The target was a DUF3303 domain-containing protein from Gammaproteobacteria.

Target sequence: MHEYYKLKSRIKDILIERGYKEVKPDTDLDYCGSMYSIYALGNYRFMIQWDGEEGFGLVEYWEHDSWKLLEPIVPEGFKDAFDSNLEALCISVQRHL

Starting nanobody sequence: EVQVVESGGGLVQPGGSLRLSCAASGFSSGIRILWIGWYRQAPGNQHERVAIIVGGSTIYYPDSVKGRFTISRDNAKNTGYLQMNSLKSEDTAVYYCAAALRGSRGTRYWGQGTQVTVSS

This is the structural model for those sequences.
Amino acid sequence: MHEYYKLKSRIKDILIERGYKEVKPDTDLDYCGSMYSIYALGNYRFMIQWDGEEGFGLVEYWEHDSWKLLEPIVPEGFKDAFDSNLEALCISVQRHL
Amino acid sequence: EVQVVESGGGLVQPGGSLRLSCAASGFSSGIRILWIGWYRQAPGNQHERVAIIVGGSTIYYPDSVKGRFTISRDNAKNTGYLQMNSLKSEDTAVYYCAAALRGSRGTRYWGQGTQVTVSS
């Protein structure tokens, strides 16, 4: 399974349960597997993003008039780091909501 | 217009140190750097990834530089740094910085490169 879809499946479930809707579907950016999608609720927005060239995923949120980064990012690296950072990122999303 | 400018290259003896800087500018107030990467290319070789920092987390060093090079960033200055210690002749290359901005969805801005030469 492409790492983007592993990342997205976890994050989108949290957002959808809180009433967010997908306003930008999965969008390919390059030949290396870079992808993003955007979820919105009113003026609130989250972007779920994977960089296929460098091998990491992350979530940005829209606050006021700029994008902010939720920590941690999710590196492709060793597989244990992927899973543990994804769990921490899910917690960060929940706390932000 | 977004610009990325490298600096700090030069000629150094083996075992010496250099600190490269990567300054990003030309973007709207409130926009911040998402990640910074350093890459290098020696004549006749392909580009080599050297170091990457995303947010506050370093995510990559190849074995050829691990323990000798350190990437860091100063978010207030929109600047990244590559501290290069224990330099070897094999480190001779043009070093390029790339930066991505928050919200840019993977768009990269590249500098024009800075020469590093390690020679006796």

All structures and changes in binding described here were predicted by computation rather than measured.

The first round changed the binder's Gly103 to Trp and Arg108 to Met, both in CDR3. The pair was predicted to reduce affinity greatly relative to the starting design, which remained the template. Gly103 had made a backbone hydrogen bond to target Glu60, and Arg108 had formed salt bridges with target Asp51, Glu53 and Glu54. The variant could not be placed reliably on the target. Added bulk, lost charge or both could have been responsible.

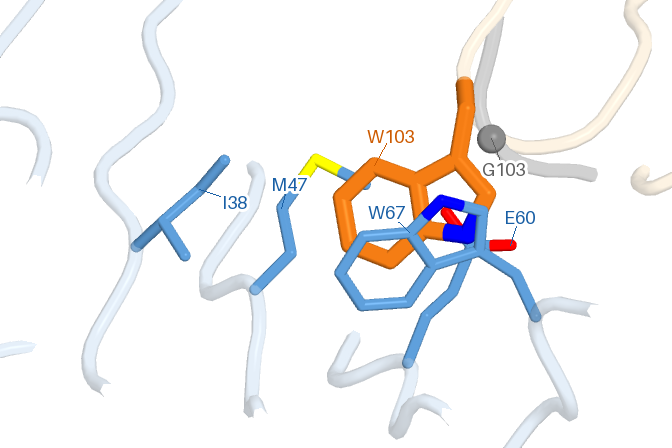
Gly103 to Trp laid onto the template's pose, with the old residue gray, the new one orange and target Ile38, Met47, Glu60 and Trp67 blue. Each close-up shows one of several predicted models, with close polar atoms joined by dashes; some don't hold up in repeat predictions, and the text doesn't count them.

Round two tried Gly30 to Leu in CDR1 with Arg105 to Gln in CDR3, and the predicted effect was inconsequential. Gly30 had grazed target Ser66, whereas Leu rested against target Asp65. Arg105 had lain against target Leu29, Tyr36 and Met47, and Gln kept the tyrosine and methionine contacts, suggesting that this patch did not require a positive charge. Neither edit was kept.

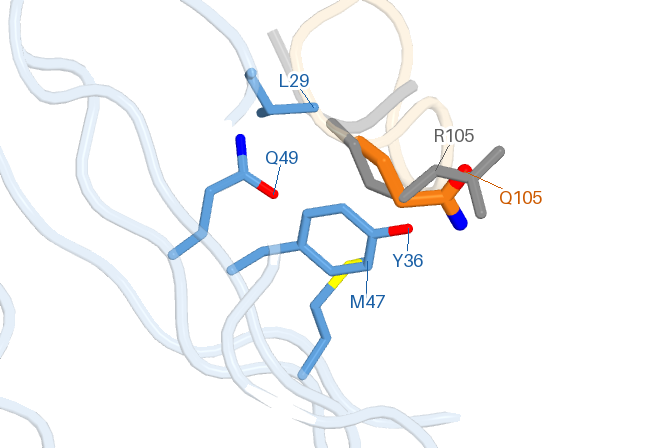
Arg105 to Gln, with target Leu29, Tyr36, Met47 and Gln49.

In round three, Ile52 to Val and Gly55 to Ala, both in CDR2, were predicted to make the binder far less potent than the template. Shortening Ile52 nearly removed its contact with target Glu54, while Ala55, like the glycine, only brushed target Leu69 and Glu71. The cost may have come from looser packing or from losing glycine's backbone freedom.

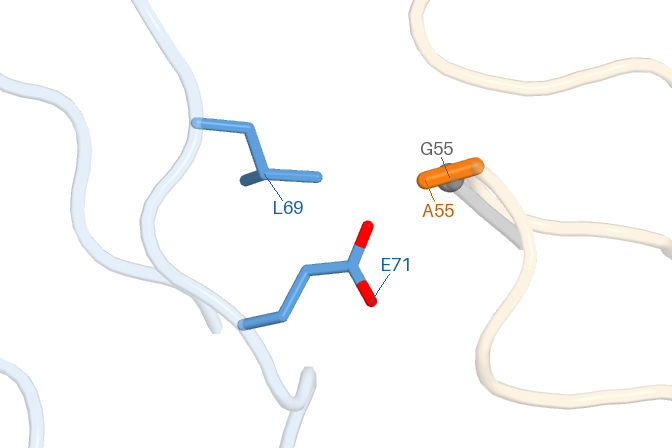
Gly55 to Ala, with target Leu69 and Glu71.

Under round four's edits, Ile52 to Asn and Arg105 to Tyr, modelled binding was far worse. A polar group replaced the hydrocarbon lying against target Glu54, and a rigid ring replaced the flexible chain on target Leu29, Tyr36 and Met47. No dependable structure of the complex emerged, so the contacts could not show which change mattered.

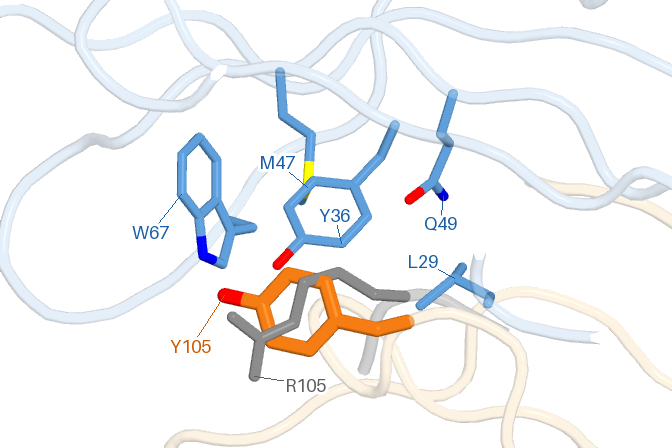
Arg105 to Tyr, with target Leu29, Tyr36, Met47 and Trp67.

Round five changed Trp35 to Tyr in CDR1, and the predicted outcome was a loss of binding. The tryptophan had touched both Glu54 and Phe56 of the target, but the smaller ring reached only Phe56. Binder Arg108 also lost its salt bridge to target Glu54, so the broad indole probably helped to position that glutamate.

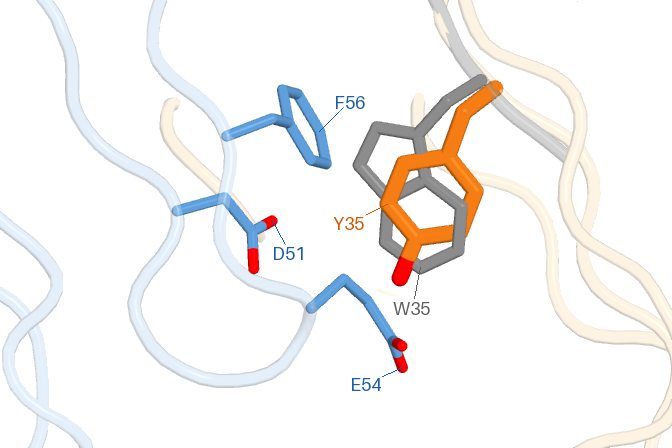
Trp35 to Tyr, with target Asp51, Glu54 and Phe56.

In round six, Gly103 to Ser alone was computed to be a strongly affinity-reducing change. Where glycine had bonded through its backbone to target Glu60, serine left the whole binding arrangement uncertain. Since even a small side chain was harmful, this position probably needed the close approach or backbone shape that glycine allows. That would also fit the result with Trp.

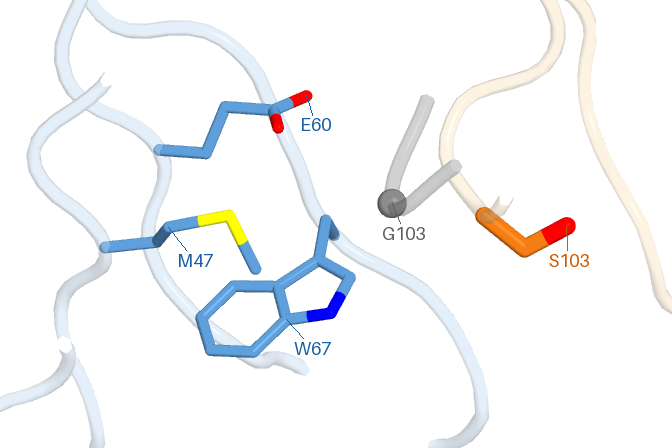
Gly103 to Ser, with target Met47, Glu60 and Trp67.

Round seven tested Arg105 to Pro, and the prediction was strongly favorable. Proline gave up the contact with target Leu29 but stayed against target Tyr36 and Met47, so new contacts did not explain the gain. Its compact, nonpolar ring may have suited those side chains while holding CDR3 in a useful shape. This variant became the template.

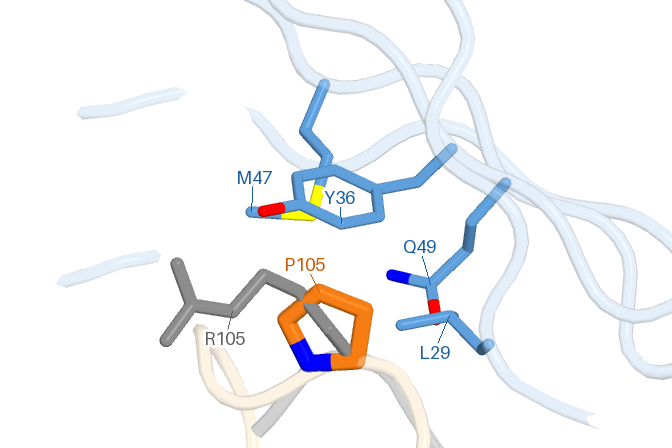
Arg105 to Pro, with target Leu29, Tyr36, Met47 and Gln49.

In round eight, Gly55 to Arg was predicted to render the binder much less potent. Glycine had scarcely reached target Leu69 and Glu71. Arginine lay against both, adding a hydrogen bond to the Leu69 backbone and a salt bridge to Glu71, and these attractive contacts did not account for the loss. As the variant carrying Ala55 had also fared badly, CDR2 may have depended on a backbone shape favored by glycine.

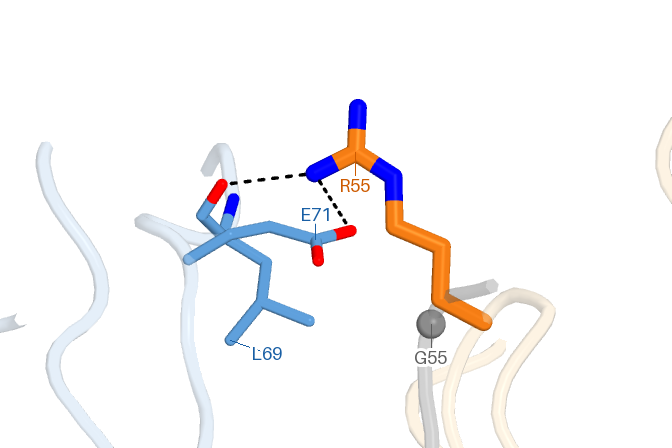
Gly55 to Arg, with target Leu69 and Glu71.

Under Val54 to Ile and Gly56 to Asp, the CDR2 edits of round nine, predicted binding was better. Ile54 kept valine's contacts with target Phe56 and Ile73, perhaps filling that hydrophobic space more fully. Gly56 had made a backbone hydrogen bond to target Glu71, whereas Asp56 found no lasting partner.

Other contacts shifted too. Binder Thr58 met target Ile73 and binder Tyr60 met target Pro75, while binder Ile59 left target Phe56 and Ile73. The hydrogen bond from the binder's framework Arg49 moved from the backbone of target Glu53 to that of Glu54. Neither edit could be credited alone, and both joined Pro105 in the template.

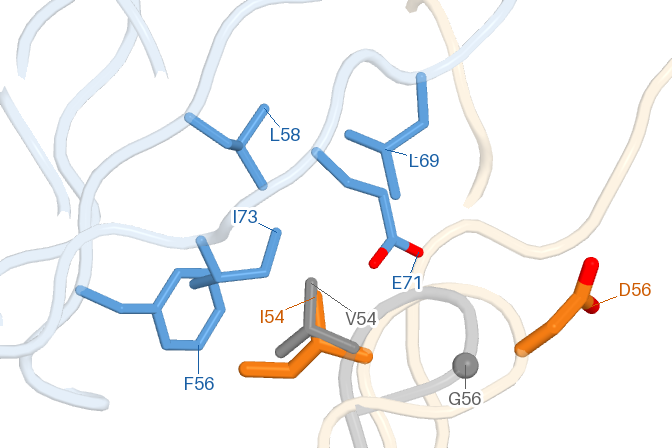
Val54 to Ile and Gly56 to Asp, with target Phe56, Leu58, Leu69, Glu71 and Ile73.

Round ten changed Pro105 to Val, and the computed outcome was weaker engagement of the target. Valine retained target Tyr36 and reached Leu29 and Gln49, but lost Met47. Being small and nonpolar was apparently not enough, and proline's backbone constraint or its fit against the methionine may have made the difference.

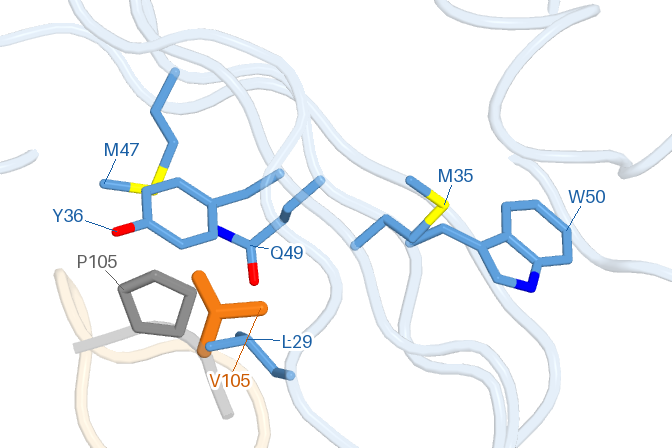
Pro105 to Val, with target Leu29, Tyr36, Met47 and Gln49.

Round eleven combined Thr58 to Ala in CDR2 with Arg102 to Gln in CDR3, a change predicted to be affinity-neutral. Alanine preserved the contact with target Ile73, suggesting that threonine's hydroxyl was dispensable. At binder position 102, packing against target Trp67 gave way to contact with target Lys68 and a hydrogen bond to the backbone of target Leu69, perhaps an even trade. The template stayed as it was.

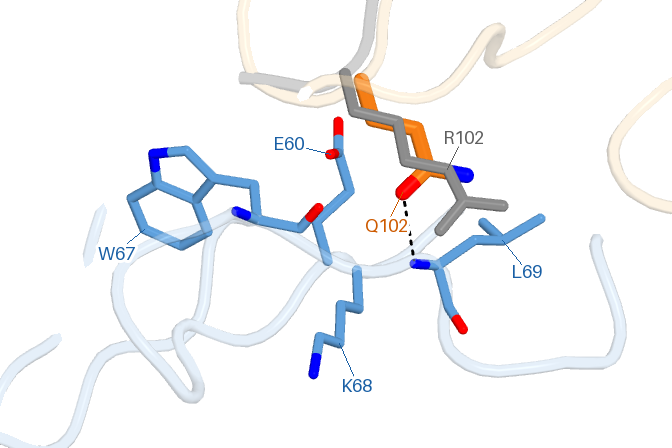
Arg102 to Gln, with target Glu60, Trp67, Lys68 and Leu69.

Round twelve tested binder Tyr60 to Ala in CDR2 with Pro105 to Phe, and the computed verdict was strongly detrimental. Alanine lost the tyrosine's contact with target Pro75. Phenylalanine kept target Tyr36 and Met47 and added Ile38, but binder Arg102 came away from target Trp67. The large ring may have displaced CDR3, although the missing tyrosine could also have been responsible.

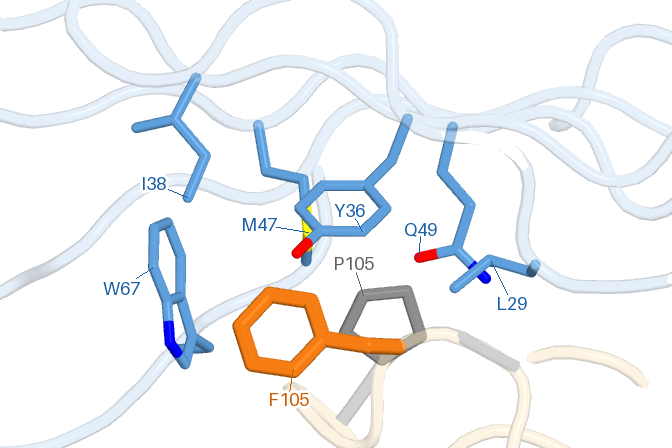
Pro105 to Phe, with target Tyr36, Ile38, Met47 and Trp67.

In round thirteen, Leu34 to Asn in CDR1 and Arg102 to Ser were predicted to leave the binder about as potent as the template. Asn34 exchanged leucine's hydrophobic contacts with target Leu58 and Leu69 for a hydrogen bond to target Glu60, and Ser102 still touched target Trp67. Binder Arg32 settled against target Lys68 and binder Asp56 approached target Glu71, both pairings of like charge. Gains and costs may have cancelled, and neither edit was carried forward.

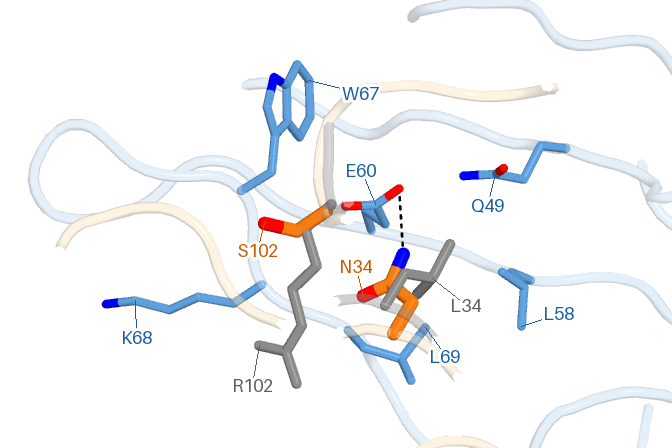
Leu34 to Asn and Arg102 to Ser, with target Leu58, Glu60, Trp67, Lys68 and Leu69.

Under Trp35 to Asn and Pro105 to Leu, in round fourteen, modelled binding was much worse. These edits removed both the indole lying on target Glu54 and Phe56 and the proline ring on target Tyr36 and Met47, and the variant had no trustworthy placement. Single replacements at each position had already been unfavorable, so both edits plausibly contributed.

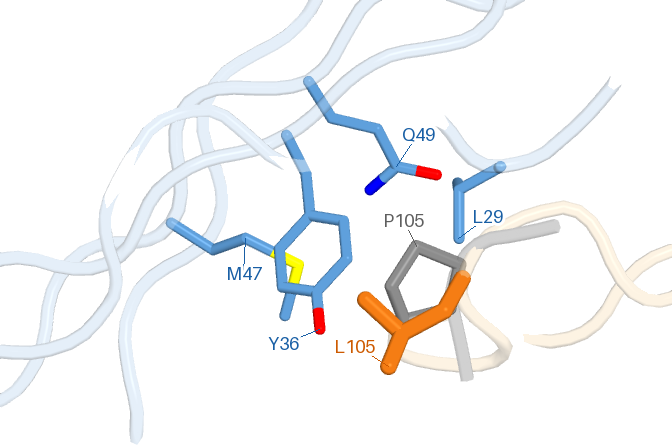
Pro105 to Leu, with target Leu29, Tyr36, Met47 and Gln49.

Round fifteen changed Arg102 to Asn, and the predicted outcome was essentially no change. Asparagine stayed against target Trp67 and also touched and hydrogen-bonded to target Glu60. Any benefit may have been offset as binder Tyr60 left target Pro75 and binder Arg32 neared the similarly charged target Lys68. The template kept its arginine.

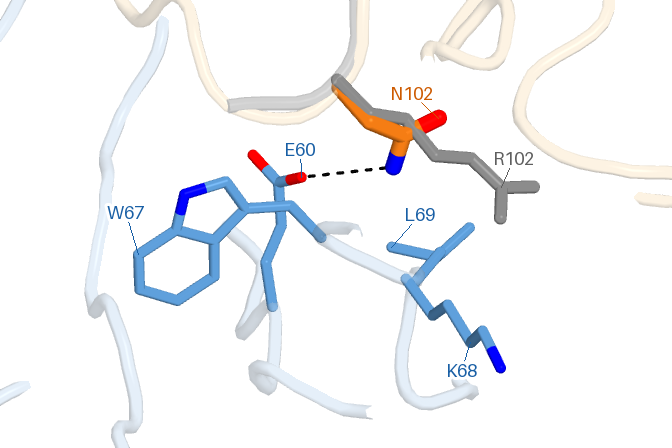
Arg102 to Asn, with target Glu60, Trp67, Lys68 and Leu69.

In round sixteen, Asp56 to Tyr was computed to be affinity-neutral and was not kept. Aspartate had held no consistent contact, and tyrosine only skimmed target Glu71. That such different side chains performed alike suggested that neither contributed much directly to the interface.

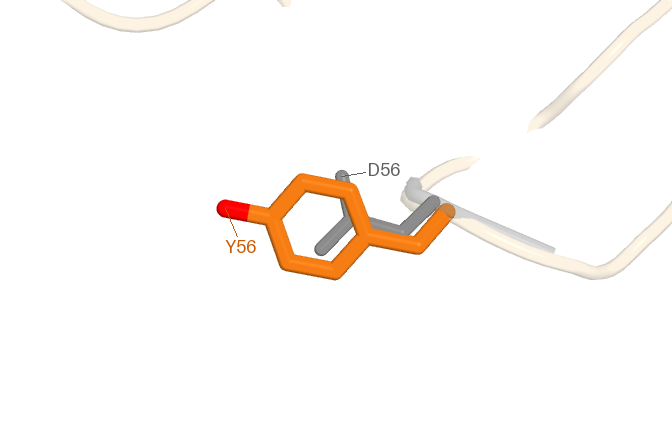
Asp56 to Tyr, with no target residue near enough to be drawn.

The best design overall was the template from round nine, carrying Val54 to Ile, Gly56 to Asp and Arg105 to Pro. It was predicted to bind far better than the starting nanobody, and its interface was modelled with confidence.

Final nanobody sequence: EVQVVESGGGLVQPGGSLRLSCAASGFSSGIRILWIGWYRQAPGNQHERVAIIIGDSTIYYPDSVKGRFTISRDNAKNTGYLQMNSLKSEDTAVYYCAAALRGSPGTRYWGQGTQVTVSS

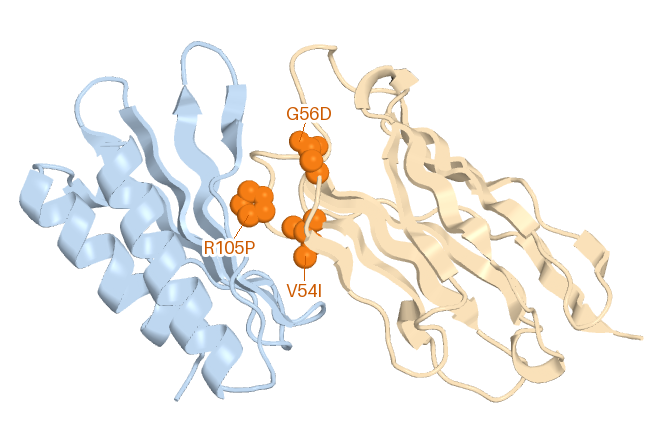
The final complex, with the target pale blue, the binder pale orange and the side chains that differ from the start shown as orange spheres.

Taken together, the predictions favored a binder that met the target's acidic Asp51, Glu53 and Glu54 with positive charge and covered the neighboring hydrophobic surface. Binder Arg108 paired with all three acids, while binder Arg49 and Tyr39 bonded to Glu54, although none of these was edited alone. Binder position 35 did best with a broad tryptophan ring spanning target Glu54 and Phe56. In CDR2, the favored design placed Ile52 and Ile54 on target Phe56, Ile54 also on target Ile73, and Tyr60 on target Pro75, with support only from paired edits. The clearest gain came from proline at binder position 105, against target Tyr36 and Met47.

The predictions also favored glycine at binder positions 55 and 103, whereas positions 30, 34, 56, 58 and 102 tolerated the replacements tried. The changes to avoid were adding a side chain at either of those glycines, shrinking Trp35 and replacing Pro105, even when the new residue appeared to offer extra contacts.